Biochemist: How does a nanobody grip a helical surface lined with aspartates and glutamates, yet interrupted by lysines and a histidine? That is the problem posed by this bacterial four helix bundle protein.

Target: MGNYKELIVWQKSVDLVTDIYSCTKNFPKEELYSLTSQIRRSSISIPSNIAEGHSRRSQIDYLQFLKIARGSCAEFETQLIISKNLNYLNTDEFDHLSKKSEEIAKMLNALITKLQTNS

Starting nanobody: QVQLVETGGGLVQAGGSLRLSCAASGSIDSIRYMGWFRQAPGKEREFVATINVRFGSTYYADSVKGRFTISRDNGKNMVYLQMHSLKPEDTAIYYCAAGPTFLIRRPNGVDYWGQGTQVTVSS

The two are predicted to dock like this:
Amino acid sequence: MGNYKELIVWQKSVDLVTDIYSCTKNFPKEELYSLTSQIRRSSISIPSNIAEGHSRRSQIDYLQFLKIARGSCAEFETQLIISKNLNYLNTDEFDHLSKKSEEIAKMLNALITKLQTNS
Amino acid sequence: QVQLVETGGGLVQAGGSLRLSCAASGSIDSIRYMGWFRQAPGKEREFVATINVRFGSTYYADSVKGRFTISRDNGKNMVYLQMHSLKPEDTAIYYCAAGPTFLIRRPNGVDYWGQGTQVTVSS
């Protein structure tokens, strides 16, 4: 089955996107087409790639898209660190977003390992 | 438009327990987080607890950790604050809070407030 919307990892990834859009509203306007755009894009890529991979009828394709989503998590975490170092995020915001991203990455890793082991 | 209605406040002796309820109504589909703040006389409004209403993850202020539990019903429009081992220092007006992100941990991040319910803990 079926509907990627029932996947917990997808649901948590969408929730992360909602959080980052709120946190980045107050980033400096000079970042709108730079860091703000990049971190929003990487965050969106996580649930987007989970959904696309799950919608394919090929386990090989599913695995490939999950690896892309995992890569987007690493890109996103890098951009979170940069945002914290530039004082665009305070410690509470960074810790929350980083913890959610780490949880999603762990869920993706577990799923990737499971699919590789069983195929 | 979201309305939040608190119930369950009252007078309780120190060491006692009390359960607060918050009912959300209206356009609640956009709410992802609900929680509680409190305000003691002469003090600023203070964060108590929050819950992600979809996933159930919780976050507590250090002052209540281990004594208070925030929970939700399956319908996602009721949130509860179970308070145990109550102290006179817990006396305050307790406010339900709601919003779309975890930023409701701060007053500026709250989109909707309830009117508050009084909790008084006598020694």

Structural biologist: Initially, the nanobody's CDR2 loop meets target Q11, K12 and D15, while CDR3 reaches from target T18 and S22 across to D92, E93 and H96. Numbering is sequential along each chain. Every structure and outcome here comes from a prediction model rather than measurement. Each mutant of the nanobody is compared with the parent sequence, the best design so far.

Biochemist: Does F55L with L103F weaken or strengthen the association?

Structural biologist: It is predicted to weaken it. F55 in CDR2 lies against target Q11, K12 and D15, and L103 in CDR3 against target S22. Leucine may cover that first patch less well than a ring, but the mutant cannot be placed reliably.

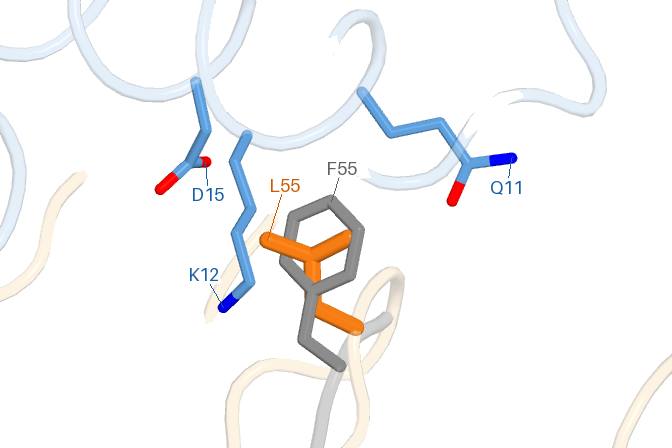
F55L near target Q11, K12 and D15, with the old side chain gray, the new orange and target residues blue. Dashes in these pictures mark polar contacts in a single prediction; some don't hold up in repeat predictions, and the text doesn't count them.

Biochemist: Suppose Y33I, F55G and R105N were present. Would this be a poorer binder?

Structural biologist: Yes, a poorer one, by prediction. Y33 in CDR1 only grazes the target, but glycine removes the F55 ring, and asparagine cannot keep R105's salt bridge to target D92. Either loss could matter; the new contacts are uncertain.

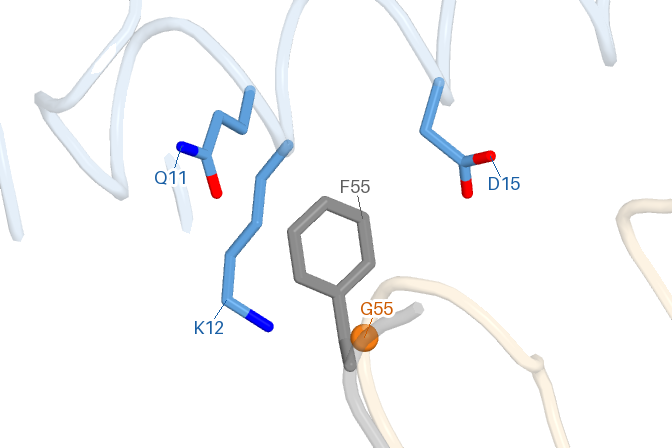
F55G, laid onto the parent's pose, near target Q11, K12 and D15.

Biochemist: Is binding enhanced by F102M, L103Q and R105T?

Structural biologist: No, predicted binding is diminished. In the parent sequence, F102 nestles among target D19, C23, E93 and H96. Its neighbour L103 turns polar and R105 loses its charge, but without a dependable pose I cannot apportion blame.

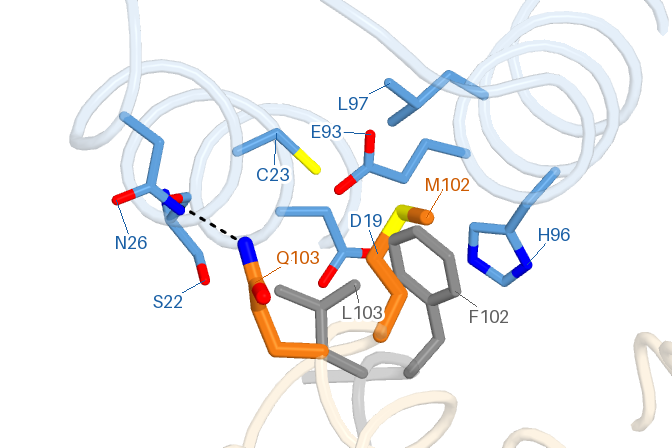
F102M and L103Q near target D19, S22, C23, E93 and H96.

Biochemist: Explain briefly how N52H with N108E changes binding.

Structural biologist: It boosts predicted binding, and both mutations carry forward. In CDR2, histidine keeps asparagine's hydrogen bond to target D15 and also rests against that residue. Position 108 makes no lasting contact before or after, so histidine is the likelier contributor, though it is not isolated.

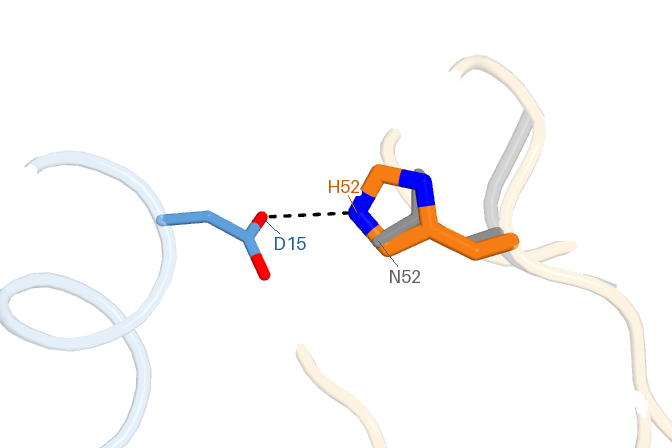
N52H beside target D15.

Biochemist: After Y59L, T101I and F102L, does the nanobody bind more or less avidly?

Structural biologist: Far less avidly, the model suggests, with no trustworthy pose. Y59 in CDR2 has no steady contact here, whereas T101 leans on target T18 and F102 sits between the target's helices. Branched replacements may fit those CDR3 positions poorly.

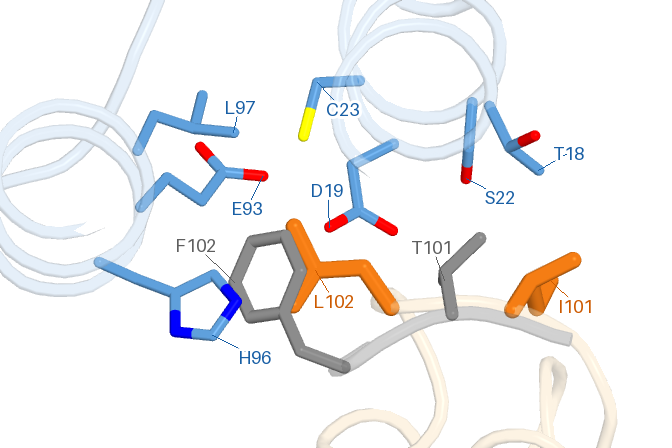
F102L and T101I near target T18, D19, C23, E93 and H96.

Biochemist: Does T101S with G109R weaken or strengthen the association?

Structural biologist: It strengthens it in the prediction, giving a new parent sequence. Serine leaves target T18 and merely brushes S22; arginine skims target S22 and N26, where glycine had no steady contact. Elsewhere, the nanobody's Y33 gains hydrogen bonds to target D19 and H96, so the benefit may be indirect.

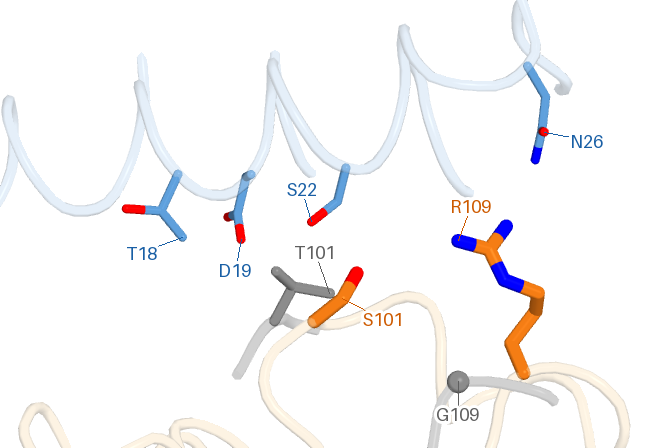
T101S and G109R near target T18, D19, S22 and N26.

Biochemist: Suppose R32K and Y59K were present. Would binding be poorer?

Structural biologist: Yes, it is expected to be. R32 in CDR1 forms salt bridges with target D15 and D19 and hydrogen-bonds to the D15 backbone. Lysine keeps the charge but lacks the broad guanidinium group, and hardly reaches D15. Y33 also loses its bond to target D19. Upgrading Y59's hydrogen bond with target D92 to a lysine salt bridge apparently cannot compensate.

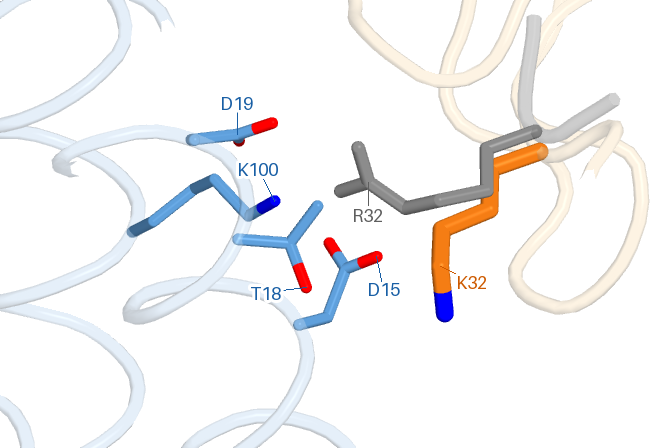
R32K near target D15, T18, D19 and K100.

Biochemist: Is binding enhanced by S57Y, Y59I and R105H?

Structural biologist: Yes, computed binding is enhanced, and all three stay. Where serine had no steady contact, Y57 in CDR2 lies against target H96, K100 and E103 and hydrogen-bonds to E103. I59 trades the bond to target D92 for packing against D92 and H96, while H105 shifts from arginine's partner, target H96, to E93. The added coverage plausibly helps.

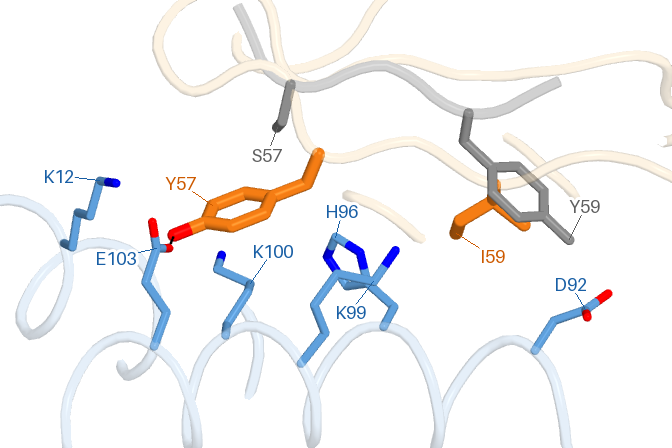
S57Y and Y59I near target D92, H96, K100 and E103.

Biochemist: Explain how S101M with F102M changes binding.

Structural biologist: It boosts modelled binding, and becomes the parent sequence. M101 settles against target S22, which serine only brushed. Flexible M102 gives up target C23 but keeps D19, E93, H96 and L97. The nanobody's I104 gains a backbone hydrogen bond to target N90, perhaps offsetting contacts lost by Y33 and I59. F102M fared worse earlier, so its company seems to matter.

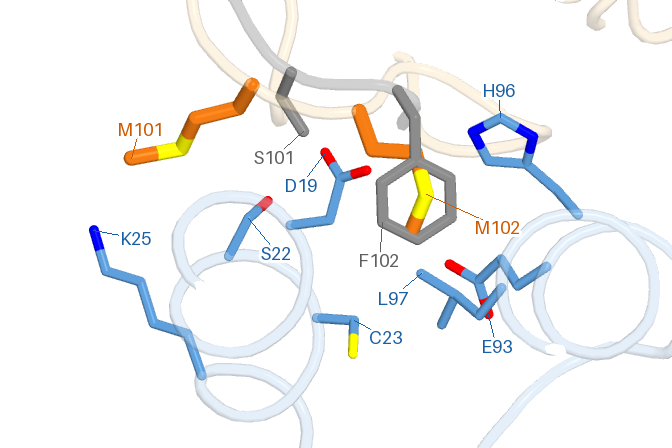
F102M and S101M near target D19, S22, E93, H96 and L97.

Biochemist: After I104T and R109Q, is binding more or less avid?

Structural biologist: Less avid, the prediction says. I104 in CDR3 spans target D92, E93 and H96 and bonds to N90; the smaller threonine scarcely reaches E93. Glutamine drops arginine's hydrogen bond to target N26, and M102 slips off target L97. The loop seems less well seated.

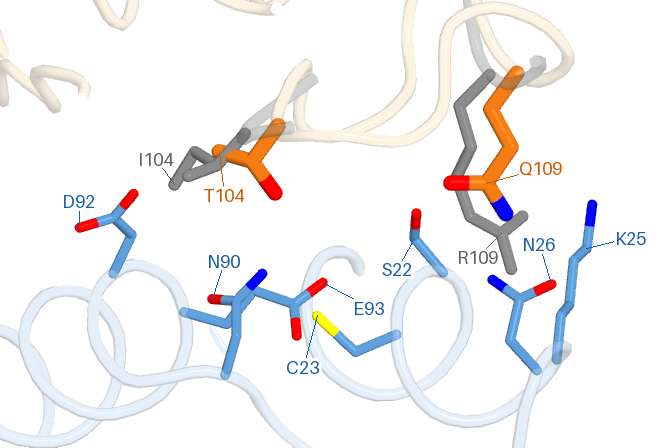
R109Q and I104T near target S22, N26, N90, D92 and E93.

Biochemist: Does H52L with H105K weaken or strengthen the association?

Structural biologist: It is predicted to weaken it greatly. Leucine still touches target D15 but cannot hydrogen-bond to it. H105, by now resting against and bonded to target D92, gives way to a lysine salt bridge, and I104 loses its bond to target N90. Charge pairing seems a poor exchange for those contacts.

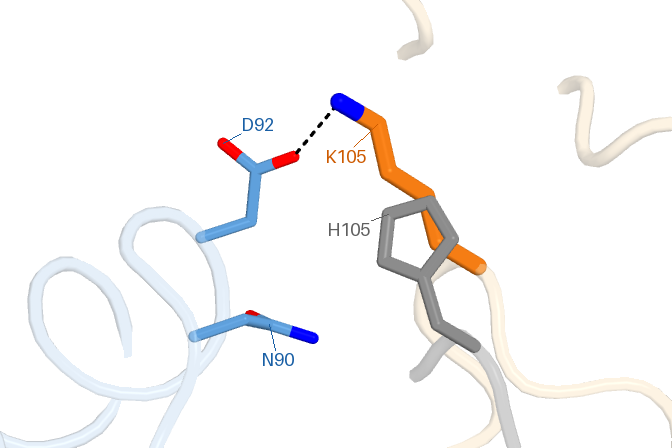
H105K near target N90 and D92.

Biochemist: Suppose Y33M and I104D were present. Would this be a poorer binder?

Structural biologist: Yes, far poorer by prediction, and its placement is unresolved. Methionine lacks the hydroxyl that lets Y33 bond to target D19 and H96. Aspartate would put negative charge beside target D92 and E93, where repulsion is likely.

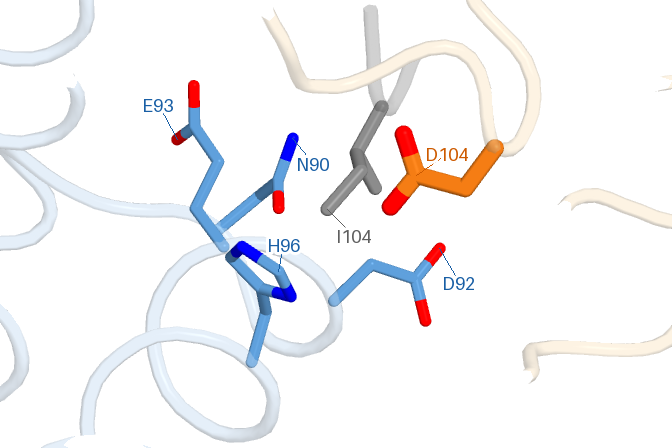
I104D near target N90, D92, E93 and H96.

Biochemist: Is binding enhanced by M101T, L103F and R109M?

Structural biologist: Yes, predicted binding is enhanced, and all three are kept. The contacts do not explain it. Restored T101 has only faint contact with target S22, M109 loses arginine's bond to target N26, and position 103 has no steady partner before or after. L103F, unsuccessful alongside F55L, is evidently acceptable here.

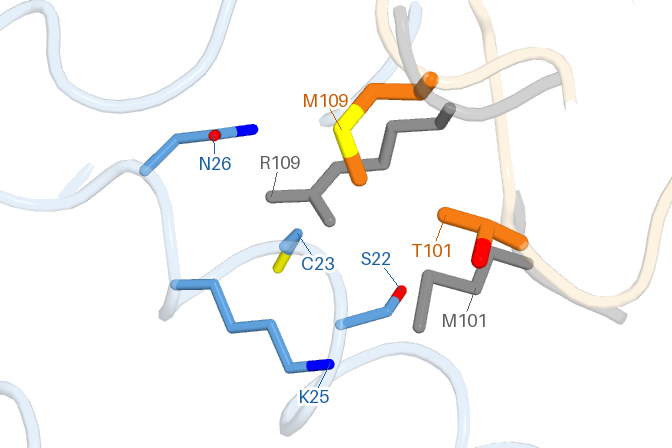
R109M and M101T near target S22 and N26.

Biochemist: Explain how H52L with H105S changes binding.

Structural biologist: It erodes predicted binding. Leucine again forfeits the hydrogen bond to target D15. Serine only skims target N90 and D92, which histidine covers, and I104's backbone bond disappears. Both H52L mutants also replace H105, so the histidines' contributions remain entangled.

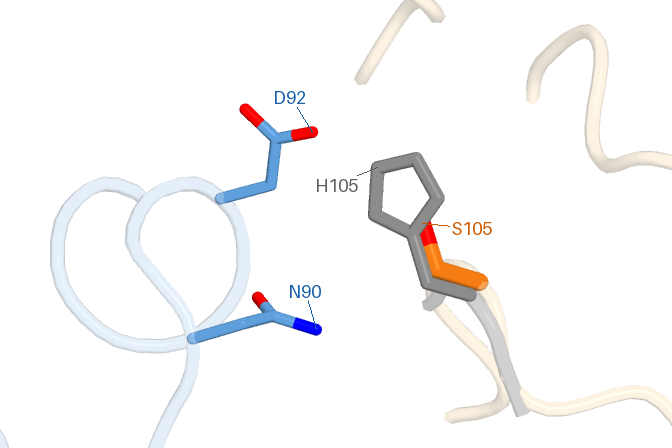
H105S near target N90 and D92.

Biochemist: After Y57K and I104N, does the nanobody bind more or less avidly?

Structural biologist: Much less avidly, according to the model, which finds no convincing arrangement. Lysine would replace a ring lying against target H96 and K100 with a charge that K100 could repel. Asparagine is neutral, but probably a poor substitute for isoleucine's nonpolar bulk against target D92, E93 and H96.

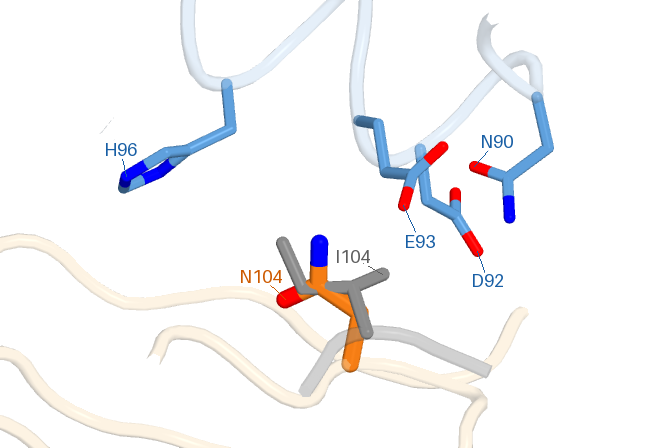
I104N near target N90, D92, E93 and H96.

Biochemist: Does R54K with R106F weaken or strengthen the association?

Structural biologist: It sharply weakens the computed association. K54 in CDR2 keeps arginine's hydrogen bond to target Q11, though not its packing. F106 in CDR3 loses the salt bridge to target E93 and makes only glancing contact. M102 also leaves target E93, and I104 loses its bond to N90, suggesting that R106 helps seat the loop.

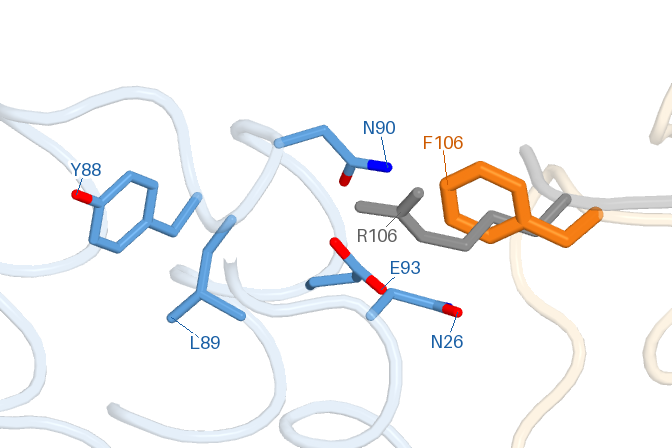
R106F near target N26, N90 and E93.

Biochemist: Which design comes out best overall?

Structural biologist: The one carrying N52H, S57Y, Y59I, F102M, L103F, R105H, N108E and G109M. Its predicted binding is far better than the starting nanobody's, with a confidently modelled interface.

Final nanobody: QVQLVETGGGLVQAGGSLRLSCAASGSIDSIRYMGWFRQAPGKEREFVATIHVRFGYTIYADSVKGRFTISRDNGKNMVYLQMHSLKPEDTAIYYCAAGPTMFIHRPEMVDYWGQGTQVTVSS

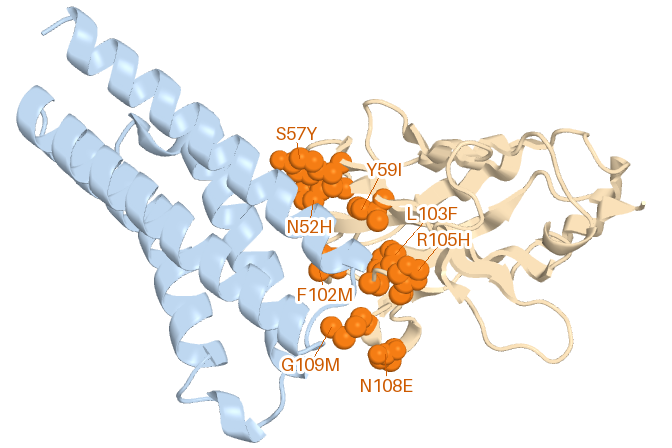
The final complex, with the target pale blue, the nanobody pale orange and side chains differing from the start as orange spheres.

Biochemist: What does this target want from a binder?

Structural biologist: The predictions favor hydrogen-bond donors that also lie snugly against its acidic residues. On the nanobody, that means R32 for target D15 and D19, R106 for E93, Y33 for D19 and H96, H52 for D15 and H105 for D92. They also favor broad packing: F55, beside R54, at the target's Q11 end; Y57 across target H96 and K100; and nonpolar I59, M102 and I104 around target H96, with I104's backbone bonded to N90. Nanobody positions 101, 103, 108 and 109 contribute little direct contact in the end.

Since mutations come in groups, individual preferences remain inferences. Still, the predictions argue against small polar or acidic residues at 104, against giving up the rings at 33, 55 and 57, and against adding lysine simply because the surface is acidic: its new salt bridges to target D92 appear only in mutants predicted to bind worse.